Designing an antibody against a Paracoccus Hpt domain protein

The target is an Hpt domain-containing protein from an unclassified Paracoccus, and the sequence shown may be just one domain of it.

Target sequence: MLDWGRIHELREEVGEDEFSLILDLFLDEVEGVVMRLAGREPARLASDLHFLVGCARNLGFRSFDRICVRSERLACNDRADEIRLDELIACYASSKRALFQGLQADQLGEGRWRA

The binder is an antibody Fv, with residues numbered sequentially along each chain.

Starting design: VH: DVQLQESGPSLVKPSQTLSLTCSVTGDSVSKKLWSWIRKFPGNRLEYMGFVYQNILPYYNPSLKSRISITRDTSKNQYYLDLNSVTTEDTATYYCANRGKGYWGQGTLVTVSA VL: DIVLTQSPATLSVTPGNSVSLSCRASQSIGKHLHWYQQKSHESPRLLIKYASTLLSGIPSRFSGSGSGTDFTLSINSVETEDFGMYFCQQSNRLPLTFGGGTKLEIK

Backbone model:
Amino acid sequence: MLDWGRIHELREEVGEDEFSLILDLFLDEVEGVVMRLAGREPARLASDLHFLVGCARNLGFRSFDRICVRSERLACNDRADEIRLDELIACYASSKRALFQGLQADQLGEGRWRA
Amino acid sequence: DVQLQESGPSLVKPSQTLSLTCSVTGDSVSKKLWSWIRKFPGNRLEYMGFVYQNILPYYNPSLKSRISITRDTSKNQYYLDLNSVTTEDTATYYCANRGKGYWGQGTLVTVSA
Amino acid sequence: DIVLTQSPATLSVTPGNSVSLSCRASQSIGKHLHWYQQKSHESPRLLIKYASTLLSGIPSRFSGSGSGTDFTLSINSVETEDFGMYFCQQSNRLPLTFGGGTKLEIK
Repeated sequence: MLDWGRIHELREEVGEDEFSLILDLFLDEVEGVVMRLAGREPARLASDLHFLVGCARNLGFRSFDRICVRSERLACNDRADEIRLDELIACYASSKRALFQGLQADQLGEGRWRA
Repeated sequence: DVQLQESGPSLVKPSQTLSLTCSVTGDSVSKKLWSWIRKFPGNRLEYMGFVYQNILPYYNPSLKSRISITRDTSKNQYYLDLNSVTTEDTATYYCANRGKGYWGQGTLVTVSA
Repeated sequence: DIVLTQSPATLSVTPGNSVSLSCRASQSIGKHLHWYQQKSHESPRLLIKYASTLLSGIPSRFSGSGSGTDFTLSINSVETEDFGMYFCQQSNRLPLTFGGGTKLEIK
């Protein structure tokens, strides 16, 4: 579900002391795009999904990355009606929950869930 | 090691756009958080904003819609554009990488007729 | 915006003596406060992050303390290389903000 190597790299890139603040800002922007997808506006669909793929990779949301990539392909091939927005939203919510659960457990910067 | 270097005009006229370039060596602007900070006469520091990869940039509300921070990954550079400048925008402008607290040397920009 | 108020504005000290610099936040920022040093004609240098964590390469005579709204940077036995400007900066809320600075100068 999550790439913790990437998540720790993100923490290092934005700064340890600002990580939670920048992460919250980051997630708020992603959630705004997810809400726009719920409107199913065709003109923005492919570009919004492309944005979410980039965000998923940056956040280390591996499962969300996969579902966004699949959804982008569908949008680009005139198969937008096959996009499972409910699954995309659920995958995001699960990824966010796992992220904060893992961050709470990783008080020393290392965790037992690392691969 | 990471090095940041600001470049651009040292004098800009009021109502024009102030455009600065930060050239980065030792790291990629496609990654990490890249900021602009300015220091006014009298030593007041202001955080202007940042850009991070393909995520929307963050801008200080005090600068409203006057500011734009962009990047060019092929040149490994990122940029500041500040529109409609006044004499109150006279400052030393720094680019910065927040991960390790690295700052450029700074460039003084004077806004004067 | 979170306002950081540094005091005193200027601090005159004889090398070898110890000093404390104050930074007060307009609202609680937990431990999200950082200290920078800027010497004449140089870029700011981060000394202490997260109120009390000394960065690698910074002399141990520097220390930081506090949480919430009241923070202190302490320098034990000031050396001539320590003179310059000191700024606090908060990272609890965007926009990131800086204090007005304390100038440390030779007495």

The site is almost entirely helical. Target E12, E13, E16, D17 and E18 form an acidic stretch around the loop residue G15. Nearby are the hydrophobic L10, V14, L21, I22, L25 and F26, along with the polar R6 and N58.

Every structure and every effect on binding here comes from computation, with nothing measured. Each variant is built from, and compared with, the best design so far, called the parent.

1. How does heavy-chain Y52R + light-chain R93S stack up against the parent on predicted binding? Behind it. Heavy-chain Y52 hydrogen-bonds to target R6 and E13 while resting against L10, V14 and F26, whereas light-chain R93 only grazes target L21. The variant cannot be placed reliably. Losing a residue that serves both polar and hydrophobic neighbours is the likelier cause, though the substitutions are not separated.

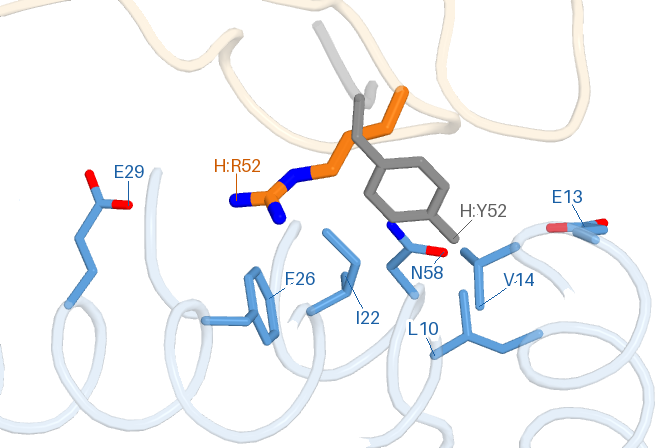
Heavy-chain Y52R near target L10, E13, V14 and F26, with the old side chain gray, the new one orange and target residues blue. Throughout, dashed lines are the polar contacts of just the one model drawn; the discussion ignores those that don't recur across predictions.

2. Is heavy-chain Y52F + Q53G + N54A a neutral change for binding? No, it is predicted to be detrimental, and the pose becomes uncertain. Phenylalanine keeps the ring but lacks the hydroxyl for bonding to target R6 and E13. Heavy-chain Q53 has only faint contacts and N54 no steady ones, but replacing them could alter the CDR-H2 loop, so the hydroxyl cannot take all the blame.

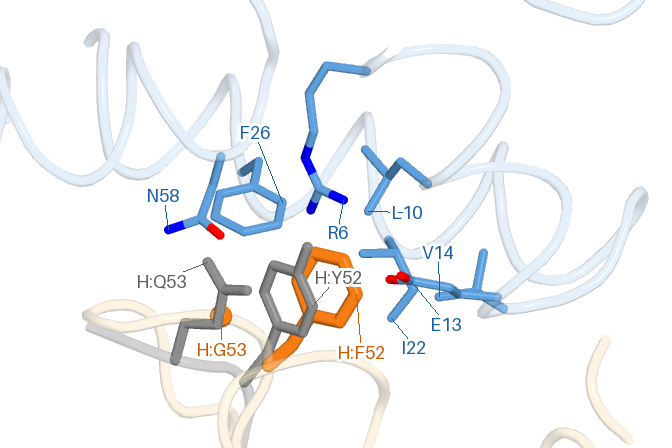
Heavy-chain Y52F and Q53G near target R6, E13, F26 and N58.

3. Does heavy-chain I55L impair binding? Yes, according to the model. The isoleucine sits against target F26, and with leucine no dependable complex emerges. Both are hydrophobic and equal in size, so shape probably matters: isoleucine branches closer to the backbone.

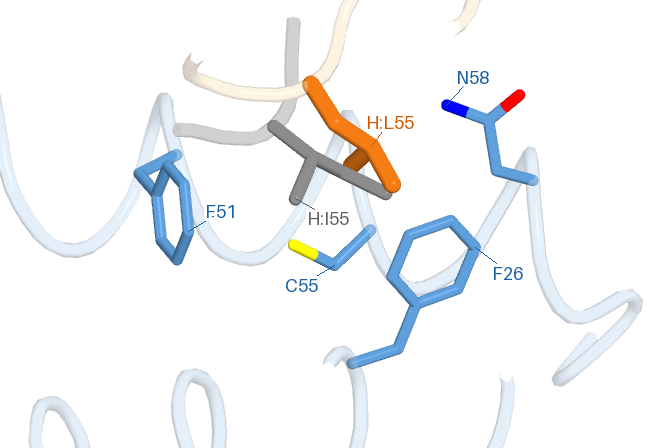
Heavy-chain I55L near target F26, F51, C55 and N58.

4. Is there any binding benefit from heavy-chain Y52N + L56I + light-chain H34N? None; the set is a predicted liability, again with an unresolved pose. Heavy-chain L56 and light-chain H34 only skim the target. Asparagine at heavy-chain 52 can hydrogen-bond, but plausibly lacks the reach and broad face of tyrosine.

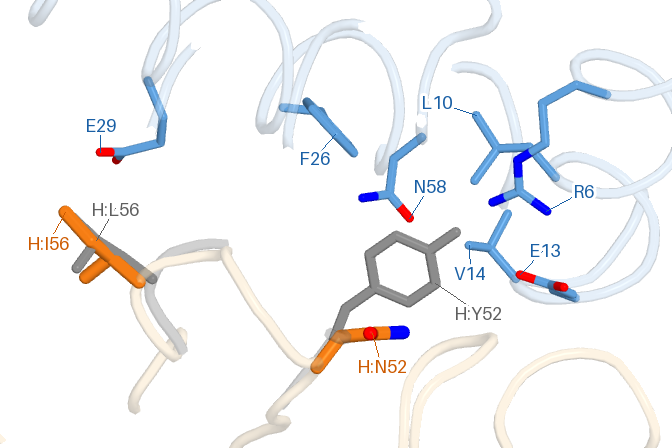
Heavy-chain Y52N and L56I near target R6, E13, F26 and E29, with the variant overlaid on the parent's pose.

5. Where does heavy-chain K32R + G99N + light-chain R93Q stand against the parent? Ahead in predicted binding, so it becomes the parent. Heavy-chain K32 simply lies against target E13, but arginine forms a salt bridge with E12. Heavy-chain N99 settles against target G15, which glycine hardly reaches. Light-chain 93 stays marginal, and heavy-chain R98 loses its packing against target E18. The heavy-chain pair offers the likeliest explanation.

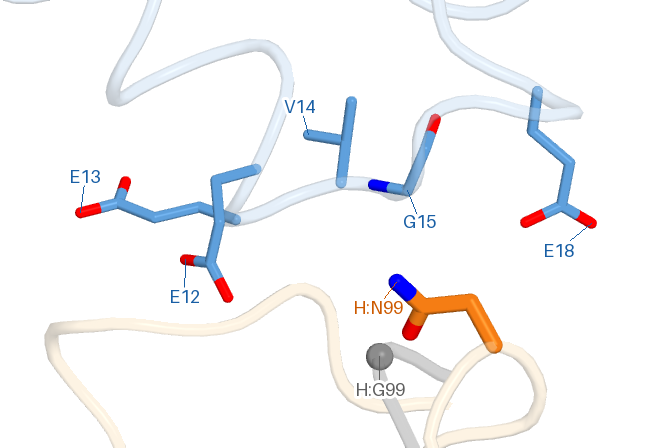
Heavy-chain G99N near target E13, V14 and G15, with the parent overlaid on the variant's pose.

6. Is heavy-chain P57T + light-chain S91F neutral? No, it is computed to help binding, and both substitutions carry forward. Light-chain S91 scarcely meets the target, while phenylalanine lies against D17 and E18, apparently filling spare room. Heavy-chain 57 has no steady contact either way. Elsewhere, heavy-chain I55 leaves target C55, but heavy-chain Q53 now bonds to target N58, heavy-chain N99 to the E12 backbone, and light-chain K49 pairs with target D17.

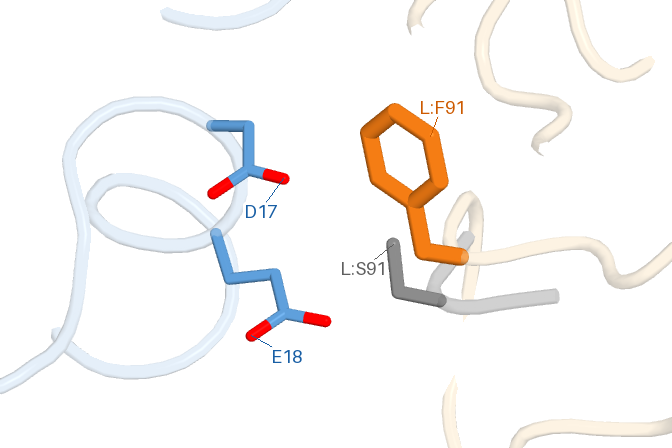
Light-chain S91F beside target D17 and E18.

7. Does heavy-chain R32L + light-chain F91Y weaken binding? Yes, in the prediction. Light-chain Y91 keeps phenylalanine's contacts. Heavy-chain L32, however, only leans on target E13, giving up arginine's salt bridge and backbone hydrogen bond to E12, and heavy-chain N99 also lets go of E12. Those polar losses probably explain the decline.

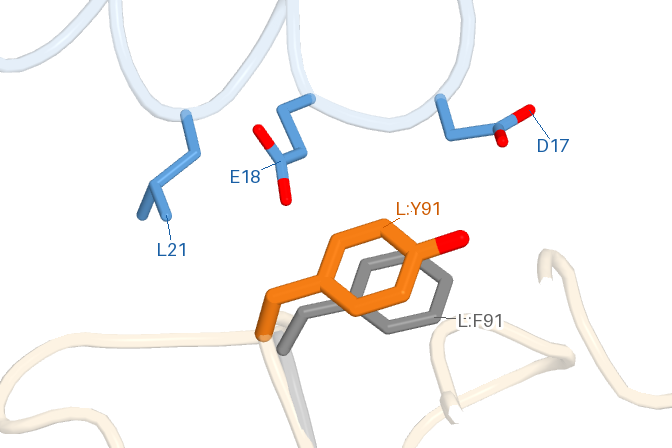
Light-chain F91Y near target D17, E18 and L21.

8. Is anything gained from heavy-chain K31T + L56P + light-chain N92S? No, predicted binding is far worse, with no trustworthy pose. Heavy-chain K31 and light-chain N92 are peripheral, but in this parent heavy-chain L56 nestles against target L25 and F26. Proline shortens that side chain and constrains the backbone, making it the main suspect.

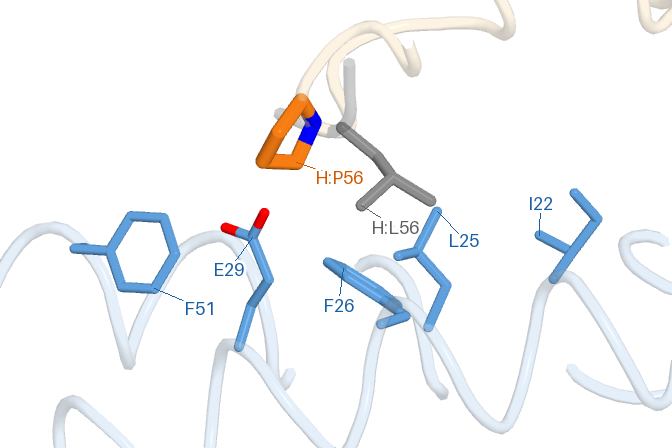
Heavy-chain L56P near target L25, F26 and E29.

9. How does heavy-chain T57N compare with the parent? Roughly level in modelled binding, and the parent stays. Neither residue holds a steady target contact, which fits the indifference.

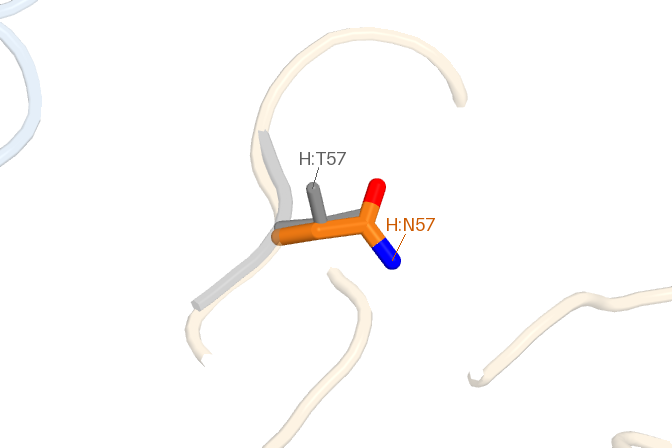
Heavy-chain T57N, with no target residue close enough to draw.

10. Is heavy-chain R32K + N99G a neutral step? No, it is expected to hurt binding. Lysine keeps the charge but returns to target E13 without bridging to E12. Glycine loses the bond to the E12 backbone and most of the contact with V14 and G15. New contacts from heavy-chain Y52 and light-chain H34 do not compensate. This reversal supports the value of the heavy-chain pair from variant 5, without dividing the credit between them.

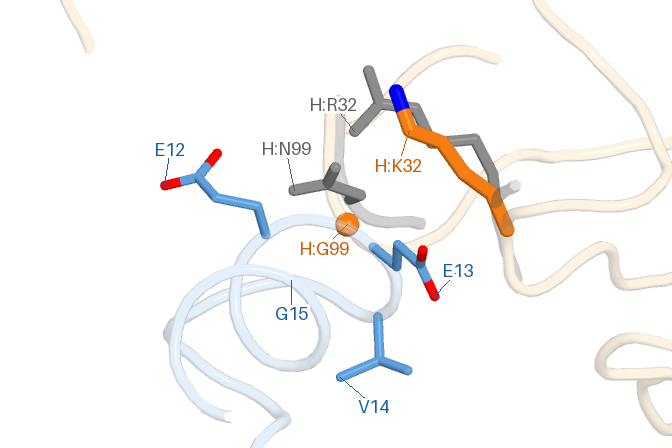
Heavy-chain N99G and R32K near target E12, E13, V14 and G15.

11. Does heavy-chain Y58F + R98I impair binding? No, predicted binding is left about intact, and the parent is kept. Phenylalanine still meets target L25, suggesting the ring suffices there. Isoleucine drops the salt bridge to target E18, and heavy-chain N99 loses its bond to E12. Heavy-chain K100 gains a salt bridge with E12, which may offset these losses.

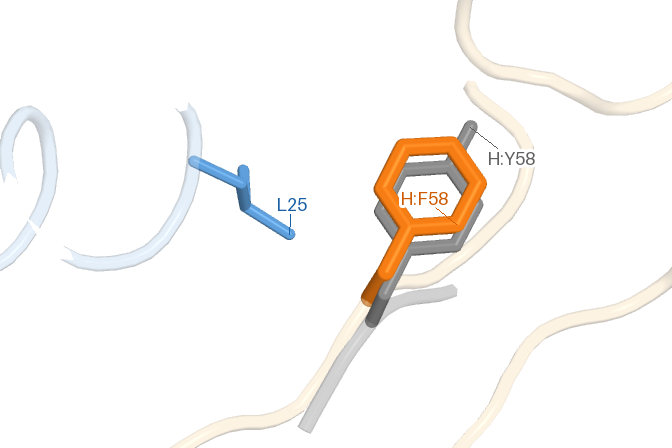
Heavy-chain Y58F beside target L25.

12. Does binding benefit from heavy-chain I55V + light-chain Y50D? No benefit and no harm are predicted, so neither is adopted. Valine preserves the contacts with target F26 and N58 and, unlike leucine, shares isoleucine's early branching. Light-chain D50 replaces tyrosine's packing and backbone bond at target D17 with a nearby like charge, and light-chain K49 loses its salt bridge. The contacts do not explain why this costs so little.

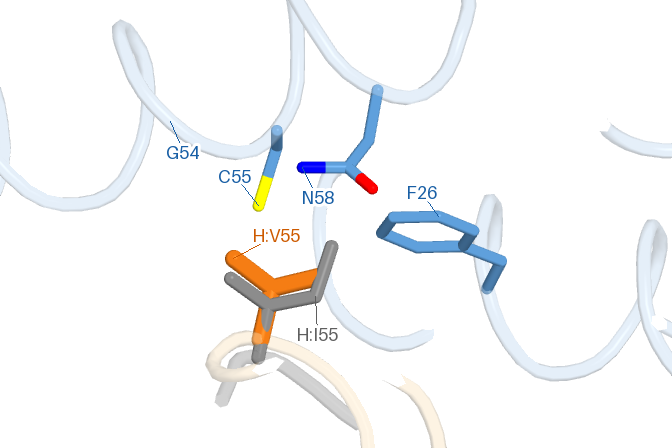
Heavy-chain I55V near target F26, G54, C55 and N58.

13. How does heavy-chain R32H + light-chain H32Y measure up? It trails the parent in computed binding. Heavy-chain H32 touches target E13 and bonds to its backbone, but abandons E12. Light-chain Y32 gains contacts with target E110 and R112, while light-chain L94 slips off L21. Once more, losing the arginine's hold on E12 seems to outweigh gains elsewhere.

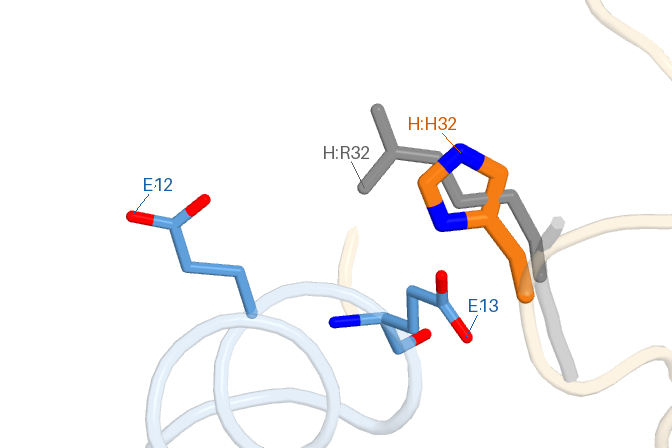
Heavy-chain R32H beside target E12 and E13.

14. Is heavy-chain F50Y + light-chain K49N + N92S neutral for binding? No, it is predicted to be strongly detrimental. Heavy-chain Y50 keeps target I22 but loses L25, perhaps because a hydroxyl suits that greasy surface poorly. Light-chain N49 trades the salt bridge with target D17 for a hydrogen bond and packing, and light-chain 92 remains peripheral. Heavy-chain Q53 also loses its bonds to target E13 and N58, so the damage may have several sources.

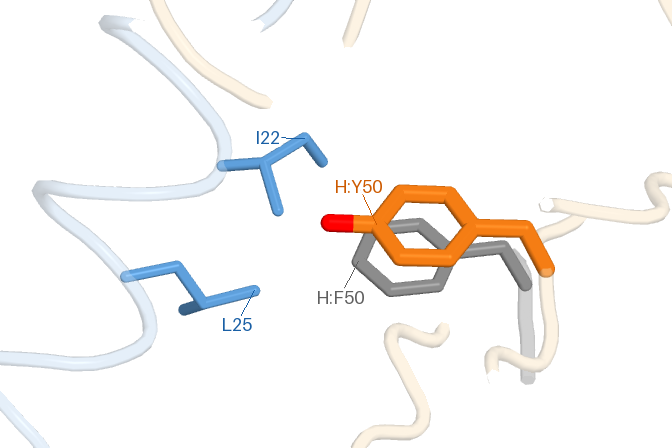
Heavy-chain F50Y beside target I22 and L25.

15. Does heavy-chain L33F + light-chain H32I + L96K harm binding? Yes, severely in the model, which finds no convincing pose. Heavy-chain L33 fits against target V14 and I22, where phenylalanine may be too bulky. The light-chain positions have only glancing contacts, though lysine at 96 could put a charge in a poorly solvated spot.

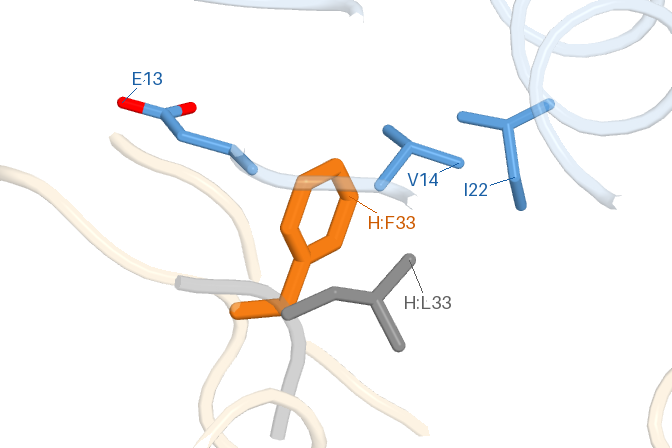
Heavy-chain L33F near target E13, V14 and I22.

16. Is there a binding benefit from heavy-chain I55E? None; it is a computed liability. Glutamate loses isoleucine's contacts with target F26 and N58, and neighbouring heavy-chain L56 comes away from L25. Taken with leucine and valine, this suggests the position wants a hydrophobic side chain branched near the backbone.

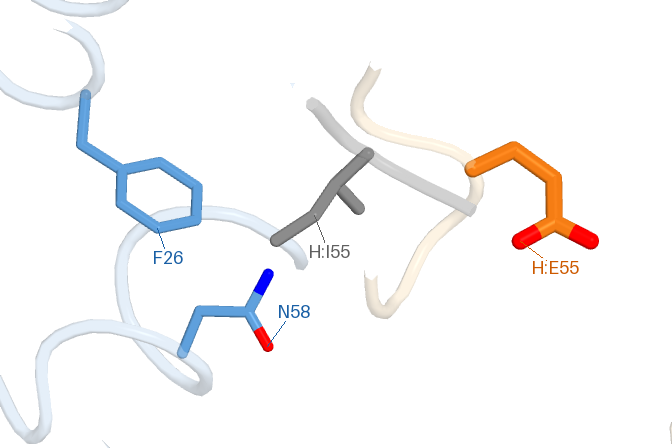
Heavy-chain I55E near target F26 and N58.

17. How does heavy-chain G101E fare against the parent? It is far ahead in predicted binding and becomes the new parent. Neither glycine nor glutamate steadily touches the target, so the effect seems indirect, perhaps through reshaping CDR-H3. Heavy-chain R98 leaves target E18 to lie against E12 and bond to its backbone, and heavy-chain L33 gains a backbone-to-backbone hydrogen bond with E13. Heavy-chain R32 gives up its backbone bond to target E12, and I55 its contact with N58.

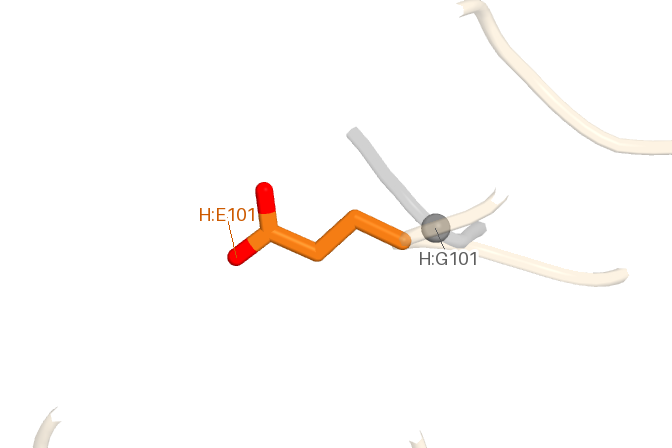
Heavy-chain G101E, with no target residue near enough to show.

18. Is heavy-chain R32I + Y52K + light-chain N92Y a neutral change? No, predicted binding falls sharply, and the pose is unreliable. Isoleucine cannot keep the salt bridge to target E12. Lysine is a poor substitute for a tyrosine that bonds to target R6, E13 and N58 while covering L10 and V14. Light-chain N92 only brushes target L21, so the heavy-chain changes probably dominate.

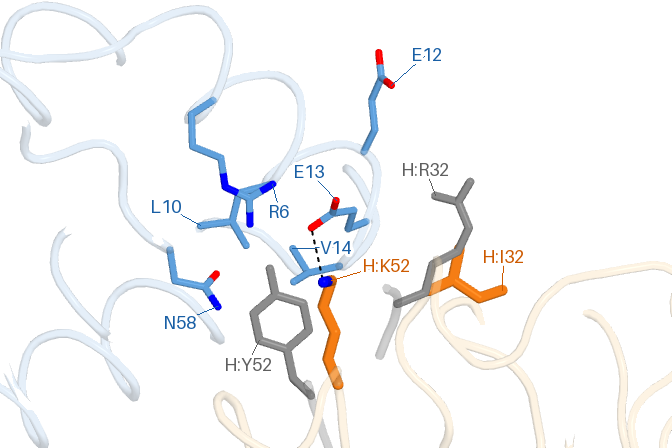
Heavy-chain Y52K and R32I near target R6, E12, E13 and N58.

The best design overall is variant 17, carrying heavy-chain K32R + P57T + G99N + G101E and light-chain S91F + R93Q. Its interface is modelled with confidence, and its predicted binding is far better than that of the starting design.

Final design: VH: DVQLQESGPSLVKPSQTLSLTCSVTGDSVSKRLWSWIRKFPGNRLEYMGFVYQNILTYYNPSLKSRISITRDTSKNQYYLDLNSVTTEDTATYYCANRNKEYWGQGTLVTVSA VL: DIVLTQSPATLSVTPGNSVSLSCRASQSIGKHLHWYQQKSHESPRLLIKYASTLLSGIPSRFSGSGSGTDFTLSINSVETEDFGMYFCQQFNQLPLTFGGGTKLEIK

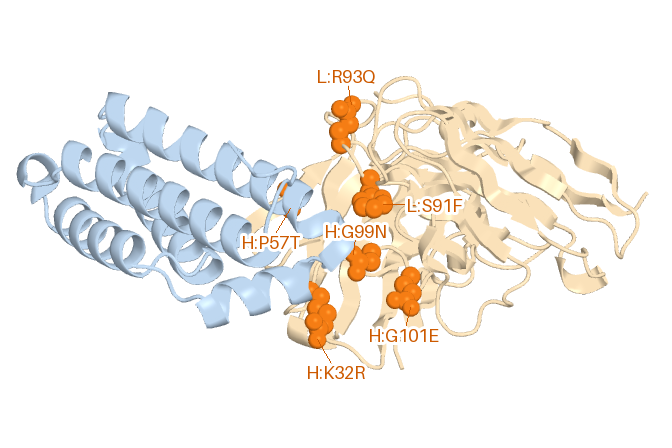
The whole final complex, with the target pale blue, the binder pale orange and side chains that differ from the start as orange spheres.

So what does this target want? Along its acidic stretch, the predictions favor positive and hydrogen-bonding partners. Heavy-chain R32 and R98 pair with target E12, heavy-chain K100 with E18, and light-chain K49 with D17. Heavy-chain N99 lies against target G15 and bonds to the D17 backbone, while light-chain F91 and Y50 lay rings against D17. Glutamate at heavy-chain 101 gives a large predicted gain without steady contact of its own.

On the hydrophobic surface, the predictions favor closely fitting nonpolar residues: heavy-chain L33 and F50 at target I22, isoleucine or valine at heavy-chain 55 against F26, and heavy-chain L56 and an aromatic 58 at L25. Heavy-chain Y52 spans the polar and nonpolar regions, with Q53 bonding to target E13 and N58.

The predictions argue against leucine or glutamate at heavy-chain 55. They also disfavor replacing heavy-chain Y52 or R32, adding bulk at 33 or a hydroxyl at 50, and putting proline at 56, although each of these appears only alongside other substitutions.